# Side-chain swaps in a nanobody against holo-[acyl-carrier-protein] synthase

The target was bacterial holo-[acyl-carrier-protein] synthase.

Target sequence: MIKGIGVDIVEIDRISQGLEKKVLHDKELEILEKFNGERRKKEFVAGRFSLKESLIKAFGEYIPLKKIAILNNEIGKPYIIEESKEYLFKKFGKKNIHISISHEKHYVVTMVVIEEVE

Starting nanobody, numbered sequentially along the chain: QVQLVETGGGLVQPGGSLRLSCAASGFTFDHFDFGWARQVPGKGLEWVSRIHHVDLTDYQDSVKGRFTISRDNAKSTVYLQMNSLKPEDTAVYYCAKGDYSGGFFGGLWGQGTQVTVSS

Here is the predicted structure of the unmutated complex.
Amino acid sequence: MIKGIGVDIVEIDRISQGLEKKVLHDKELEILEKFNGERRKKEFVAGRFSLKESLIKAFGEYIPLKKIAILNNEIGKPYIIEESKEYLFKKFGKKNIHISISHEKHYVVTMVVIEEVE
Amino acid sequence: QVQLVETGGGLVQPGGSLRLSCAASGFTFDHFDFGWARQVPGKGLEWVSRIHHVDLTDYQDSVKGRFTISRDNAKSTVYLQMNSLKPEDTAVYYCAKGDYSGGFFGGLWGQGTQVTVSS
Repeated sequence: MIKGIGVDIVEIDRISQGLEKKVLHDKELEILEKFNGERRKKEFVAGRFSLKESLIKAFGEYIPLKKIAILNNEIGKPYIIEESKEYLFKKFGKKNIHISISHEKHYVVTMVVIEEVE
Repeated sequence: QVQLVETGGGLVQPGGSLRLSCAASGFTFDHFDFGWARQVPGKGLEWVSRIHHVDLTDYQDSVKGRFTISRDNAKSTVYLQMNSLKPEDTAVYYCAKGDYSGGFFGGLWGQGTQVTVSS
């Protein structure tokens, strides 16, 4: 049973300097520092900001953005790390959390779906 | 009691400035987004500016570069600095608190403060 859905759209150019320090988990900051070029960094920050906004919308409650780390596996698929899932489950109970992200030149769109565990 | 209280409206000449304040109480201020909307005489309500709980901002095109939204979490207050005011900025300005369903409709609104820009 679906318990919540969150959708968010972010214009990449709206990402301001310094926002990464308010949004990103330490593990995400480490990844950010490895990127070359300001555009790639803006895209990363925009994507993570949008995913975490979709997460808040799906749960319907405040979540400190820096508590959540979203990394990419070896094929590039985004996933929430176990530490962050443990935080969410302690607060909201165990759920199945599905995340998706899509980029185009100017925007990023994200979606989070939350299901009850059967 | 949960409330938003706007202050700082008034009469100002074209090209002038005003700073609106929105004092919030009765909830955890830091957890929410806020925005300003305005009711222009003879028109519907329109969004002016929004500020995210991590300080990301957004503005209606007609006010970009002239208006600045900000927040002070220690004072539980949202601000709208309005510079280079024009007669078309005349309106009742409302502060609004966001909800977690992705919008401000159905959320908490203040009583409004009148801004009049007139030569």

All structures and binding outcomes below came from computed predictions, not from measurement.

## T57N, D58I and Y100I

The first mutant made three swaps in the template, meaning the best design so far, initially the starting nanobody. In CDR2, T57 grazed target R14 and D58 formed a salt bridge with it; in CDR3, Y100 lay against target I56, G60, E61 and Y62. Predicted affinity declined steeply from the template's. No reliable pose emerged. Losing the salt bridge or the ring could have been responsible, but the effects were inseparable.

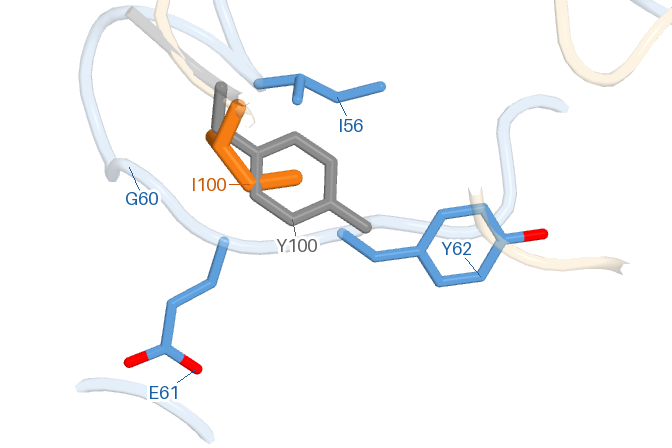
Y100I beside target I56, G60, E61 and Y62, with the old side chain gray, the new one orange and target residues blue. The close-ups each come from a single predicted structure, whose polar contacts are dashed; a bond that most other predictions lack is treated as absent in the text.

## H31R

H31, in CDR1, rested on target Y62 and was swapped for arginine. The mutant's modelled affinity was lower than the template's. R31 still reached Y62, so the contacts alone did not explain the loss, though a flexible, charged chain may have suited the tyrosine less than a ring did.

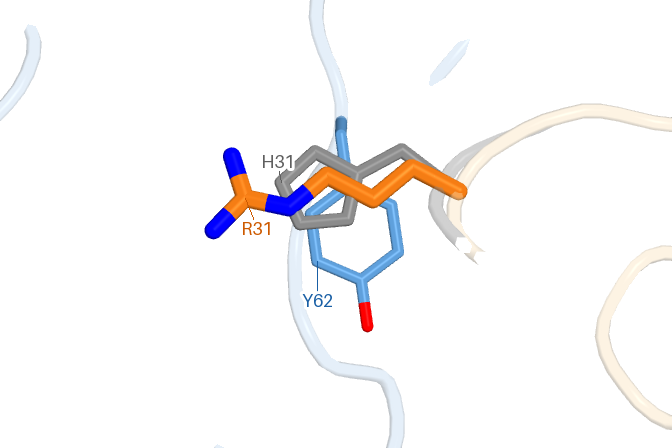
H31R beside target Y62.

## V54W

Tryptophan replaced V54, a CDR2 residue nestled among target K22, F49 and L65. The prediction placed this mutant far below the template. Its binding position was uncertain, and the indole was probably too large for the space between these helical residues.

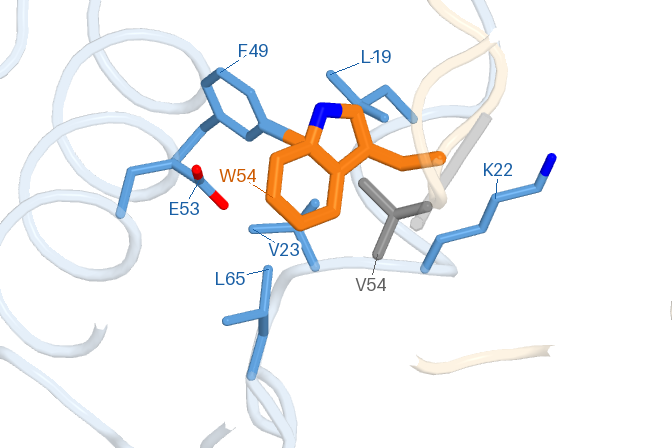
V54W among target L19, K22, V23, F49, E53 and L65.

## H31I

Isoleucine took the place of H31, the binder's ring against target Y62. A large decline in affinity was predicted. The complex could not be modelled with confidence; a branched aliphatic chain may have been a poor substitute for a flat ring.

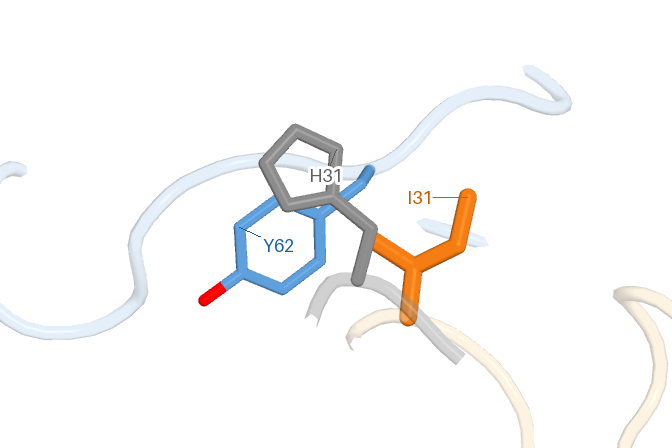
H31I next to target Y62.

## Y100G

This swap removed the side chain of binder Y100, which had covered target I56, G60, E61 and Y62. Computed affinity was lower than the template's. No dependable pose was found. Glycine presumably gave up the ring's packing and may also have loosened CDR3.

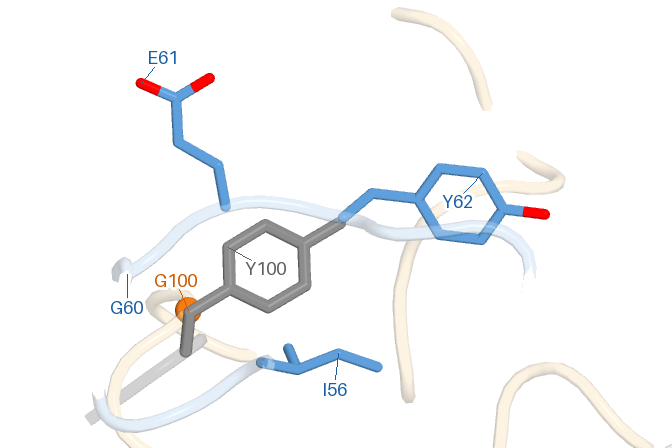
Y100G with target I56, G60, E61 and Y62.

## L56Y

The binder's L56, in CDR2, touched target R14, L19 and F49 and was changed to tyrosine. Modelling put the mutant below the template. Its placement was unresolved, but a longer, rigid side chain with a polar tip plausibly fitted this site less well than leucine.

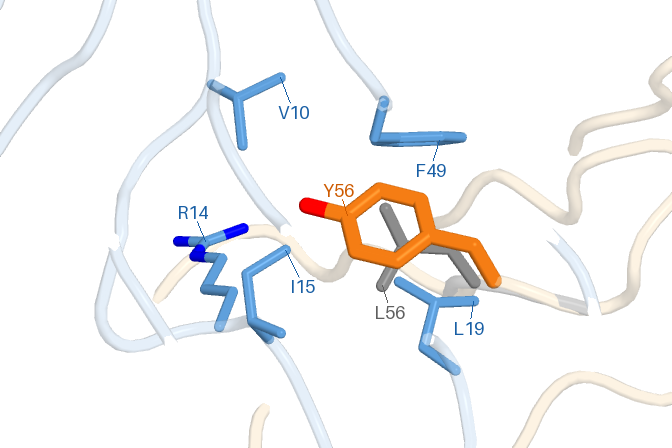
L56Y among target V10, R14, I15, L19 and F49.

## Y100F

Phenylalanine replaced binder Y100, removing only the hydroxyl from the ring that met target I56, G60, E61 and Y62. Predicted affinity improved, and the mutant became the template. F100 kept all these contacts. The ring therefore seemed to supply the useful packing, whereas the hydroxyl may have cost energy to strip of water without gaining a partner.

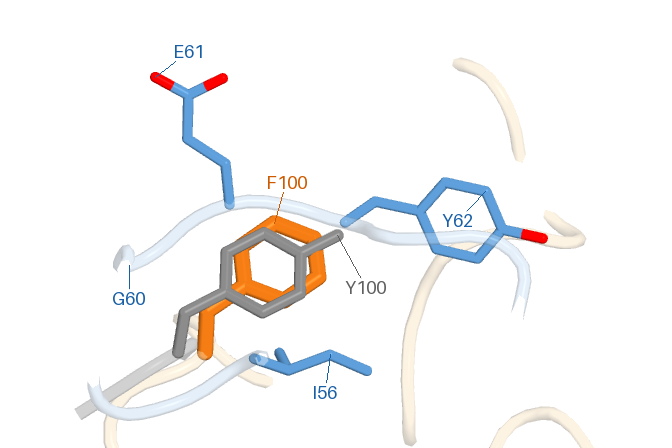
Y100F against target I56, G60, E61 and Y62.

## G98R

G98, in CDR3, had no consistent contact with the target and was swapped for arginine. Modelled affinity was similar to that of the template, which was retained. R98 formed a salt bridge with target E53 but also approached target K57, so attraction and repulsion may have cancelled.

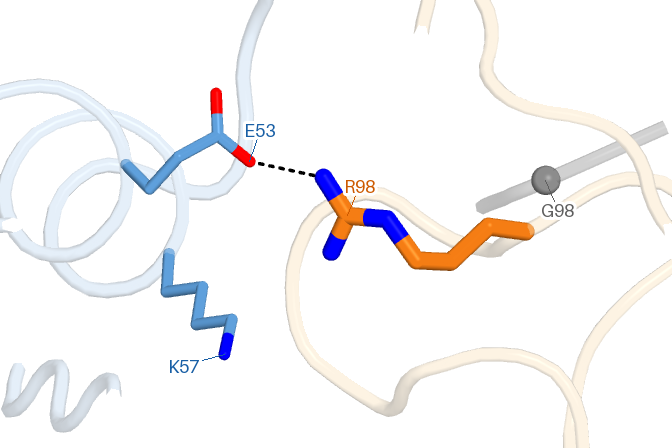
G98R near target E53 and K57.

## L56D

Aspartate replaced binder L56, which in this template leaned on target R14 and F49. The calculation ranked the mutant far below the template. The nanobody adopted a different pose, in which D56 hydrogen-bonded to the backbone of target N36 and G37 and formed a salt bridge with target R40. A charge was probably unwelcome beside target F49, and the new polar contacts did not appear to compensate.

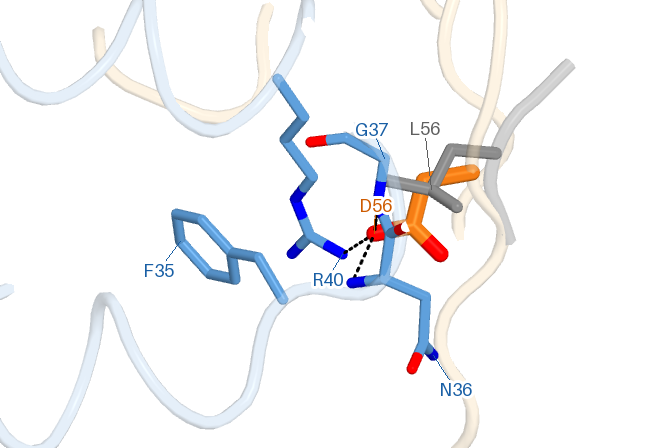
L56D with target F35, N36, G37 and R40, the old binder laid onto the new pose.

## V54E, S101W and G102K

This mutant altered binder V54, then in contact with target L19, K22 and F49, along with S101 and G102, CDR3 residues that only brushed target K57. Predicted affinity fell sharply. No credible pose was obtained. Burying glutamate among hydrophobic residues was one plausible cause, although the added bulk in CDR3 could also have contributed.

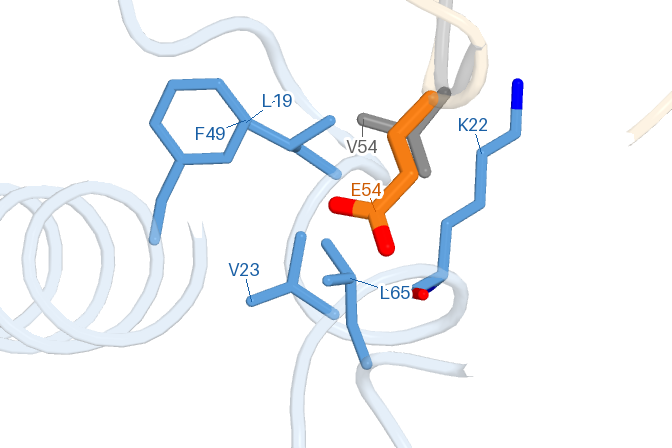
V54E among target L19, K22, V23, F49 and L65, the mutant laid onto the earlier design's pose.

## S101D

Binder S101, in marginal contact with target K57, was changed to aspartate. The mutant's expected affinity was much lower than the template's. D101 made no lasting contact with the target, even with that lysine, and the contacts left the size of the loss unexplained.

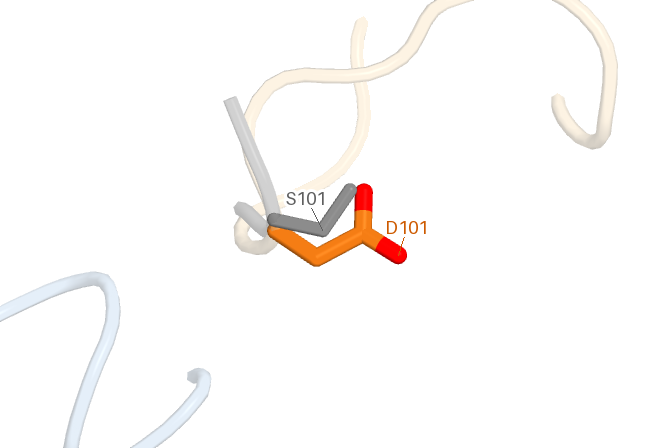
S101D, with no target residue close enough to be drawn.

## F105S

F105, a CDR3 residue without a stable target contact, was swapped for serine. The prediction placed the mutant level with the template, and the swap was not kept. S105 likewise did not engage the target, suggesting that this position mattered little to the interface.

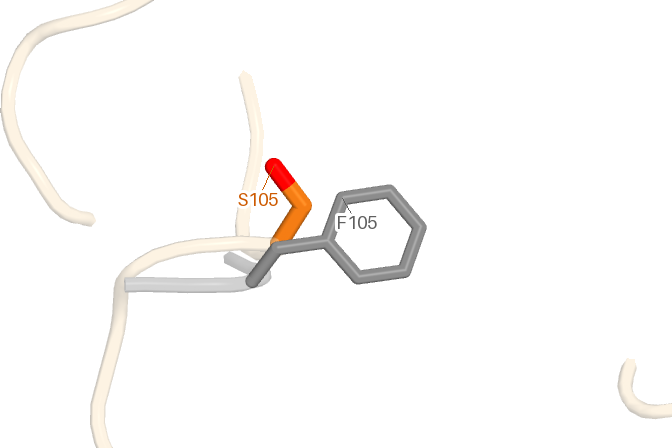
F105S, with no target residue near enough to show.

## H53F, T57I and G98R

Three binder positions changed together. In the template, H53 of CDR2 touched target L65, T57 made a backbone hydrogen bond to target R14, and G98 had no steady partner. Computed affinity improved, and all three swaps joined Y100F in the new template.

F53 spanned target I56, Y62 and L65, whereas I57 only grazed target R14. R98 again paired with target E53 close to target K57. Broader hydrophobic packing by F53 was a plausible source of the gain, since G98R alone had been neutral, but neither H53F nor T57I was tested singly.

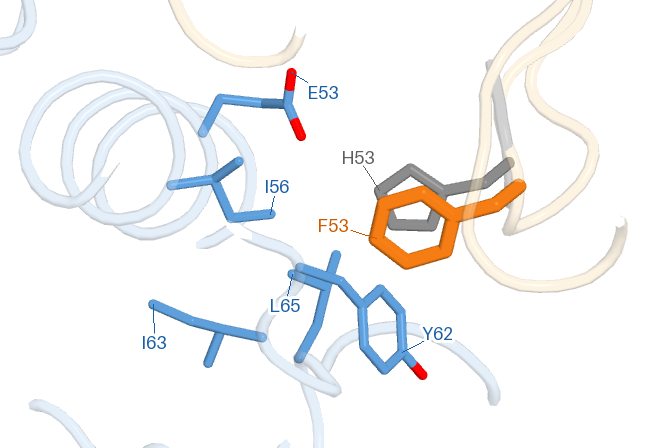
H53F among target E53, I56, Y62, I63 and L65.

## S101K

Lysine replaced binder S101, which now lightly touched target K57 and G60. Predicted affinity was higher than the template's, and the swap was carried forward. K101 packed against target G60, so its long chain may have reached loop surface that serine and aspartate could not cover. Simple charge pairing with target K57 would have suggested the opposite preference between lysine and aspartate.

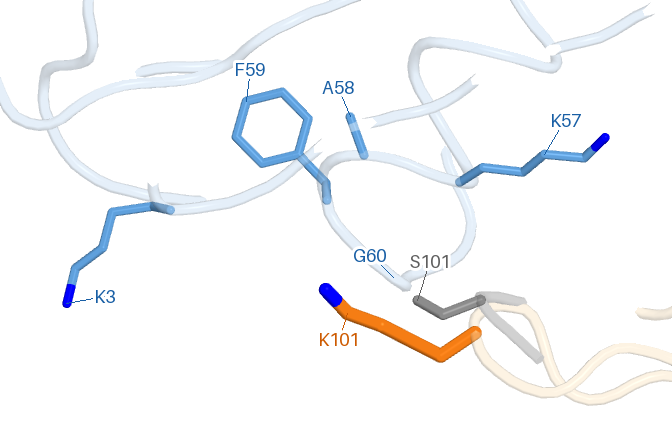
S101K near target K3, K57, A58, F59 and G60.

## H31W

Binder H31, still resting on target Y62, was enlarged to tryptophan. Modelling put the mutant level with the template, so histidine stayed. W31 preserved the contact. Taken with the arginine and isoleucine mutants, this suggested that the position preferred an aromatic ring but gained nothing from a larger one.

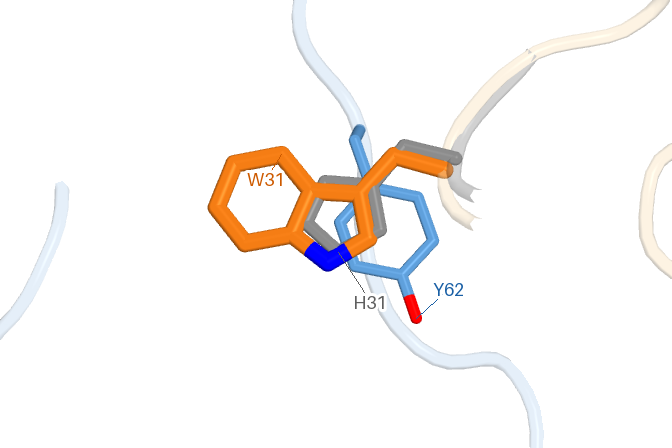
H31W beside target Y62.

## F53Y, D55R and R98H

Before these swaps, binder F53 lay against target I56, Y62 and L65, while binder D55 and R98 formed salt bridges with target K22 and E53, respectively. A steep decline from the template's affinity was predicted.

Both bridges disappeared: R55 brought a positive charge near target K22, and H98 had no consistent partner. Y53 kept target Y62 and L65 but lost target I56. The disturbance also spread, as binder V54 parted from target F49 and L65, and binder L56 from target L19. Poorer charge pairing and looser packing probably combined, though no single swap could be blamed.

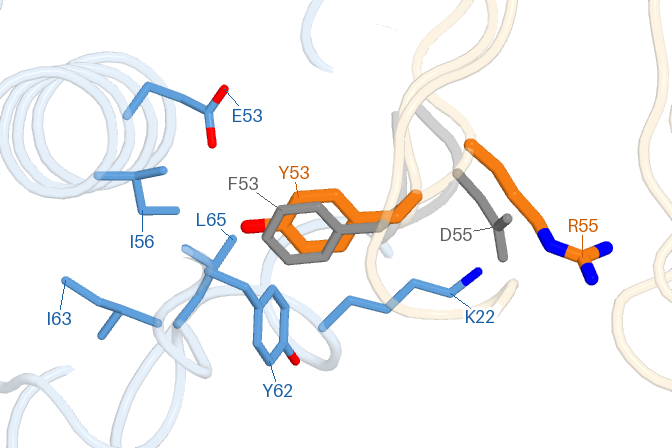
F53Y and D55R with target K22, E53, I56, Y62, I63 and L65.

## H31M, F53M and F100A

This mutant replaced three binder rings around target Y62. Of these, F53 also touched target I56 and L65, and F100 reached target I56, G60 and E61. Modelled affinity was far lower than the template's. No trustworthy pose remained, consistent with a collective need for aromatic packing that two methionines and an alanine could not meet.

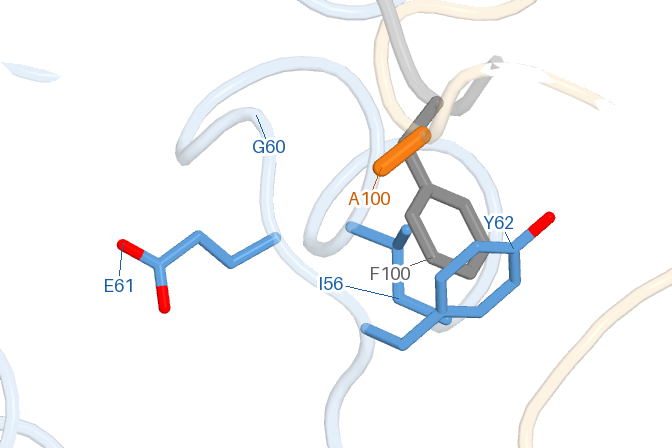
F100A with target I56, G60, E61 and Y62.

## F100E

Glutamate replaced binder F100, the ring lying across target I56, G60, E61 and Y62. The prediction ranked the mutant below the template. E100 retained target G60 and E61 but lost target I56 and Y62. It thus appeared to surrender the hydrophobic part of the contact while bringing an acid toward an acidic neighbour.

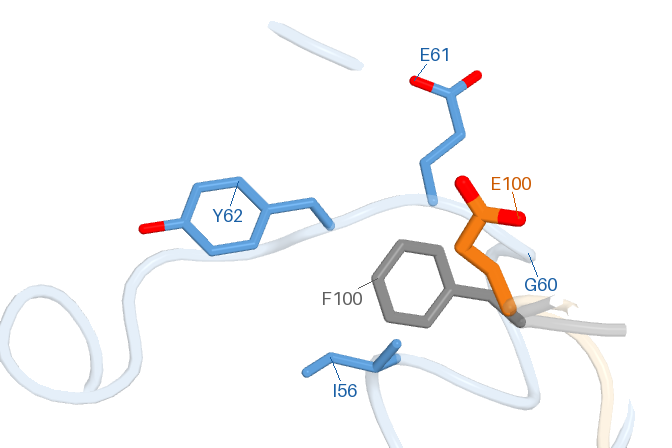
F100E beside target I56, G60, E61 and Y62.

## The design carrying H53F, T57I, G98R, Y100F and S101K

The best design overall was the template established by S101K. Its predicted affinity was far above that of the starting nanobody, and its interface was modelled with confidence.

Final sequence: QVQLVETGGGLVQPGGSLRLSCAASGFTFDHFDFGWARQVPGKGLEWVSRIHFVDLIDYQDSVKGRFTISRDNAKSTVYLQMNSLKPEDTAVYYCAKRDFKGGFFGGLWGQGTQVTVSS

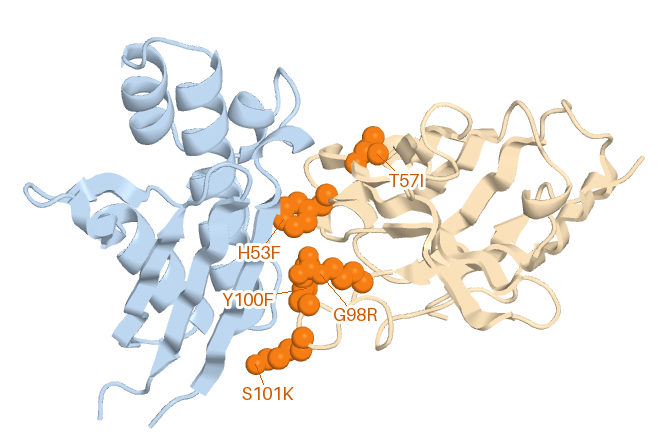
The whole final complex, with the target pale blue, the binder pale orange and the side chains that differ from the start as orange spheres.

The predictions favored a cluster of aromatic binder residues around target Y62: histidine or tryptophan at position 31, phenylalanine at 100 across target I56 and the G60–Y62 loop, and, within a combined swap, phenylalanine at 53 reaching target L65. Beside target L19 and F49, they favored the modest aliphatic side chains of binder V54 and L56.

Around this core, binder H52, which was never varied, packed against target F49 and hydrogen-bonded to target E53. Binder D55 paired with target K22, and binder D58 lay against target R14. Lysine was preferred at binder position 101, next to target G60, whereas the salt bridge from binder R98 brought no predicted gain alone.

The predictions argued against bulk at binder position 54, tyrosine or aspartate at 56, non-aromatic residues at 31 and 100, and aspartate at 101. An acid at 54 and a positive charge at 55 also looked unfavorable, although each was seen only alongside other swaps.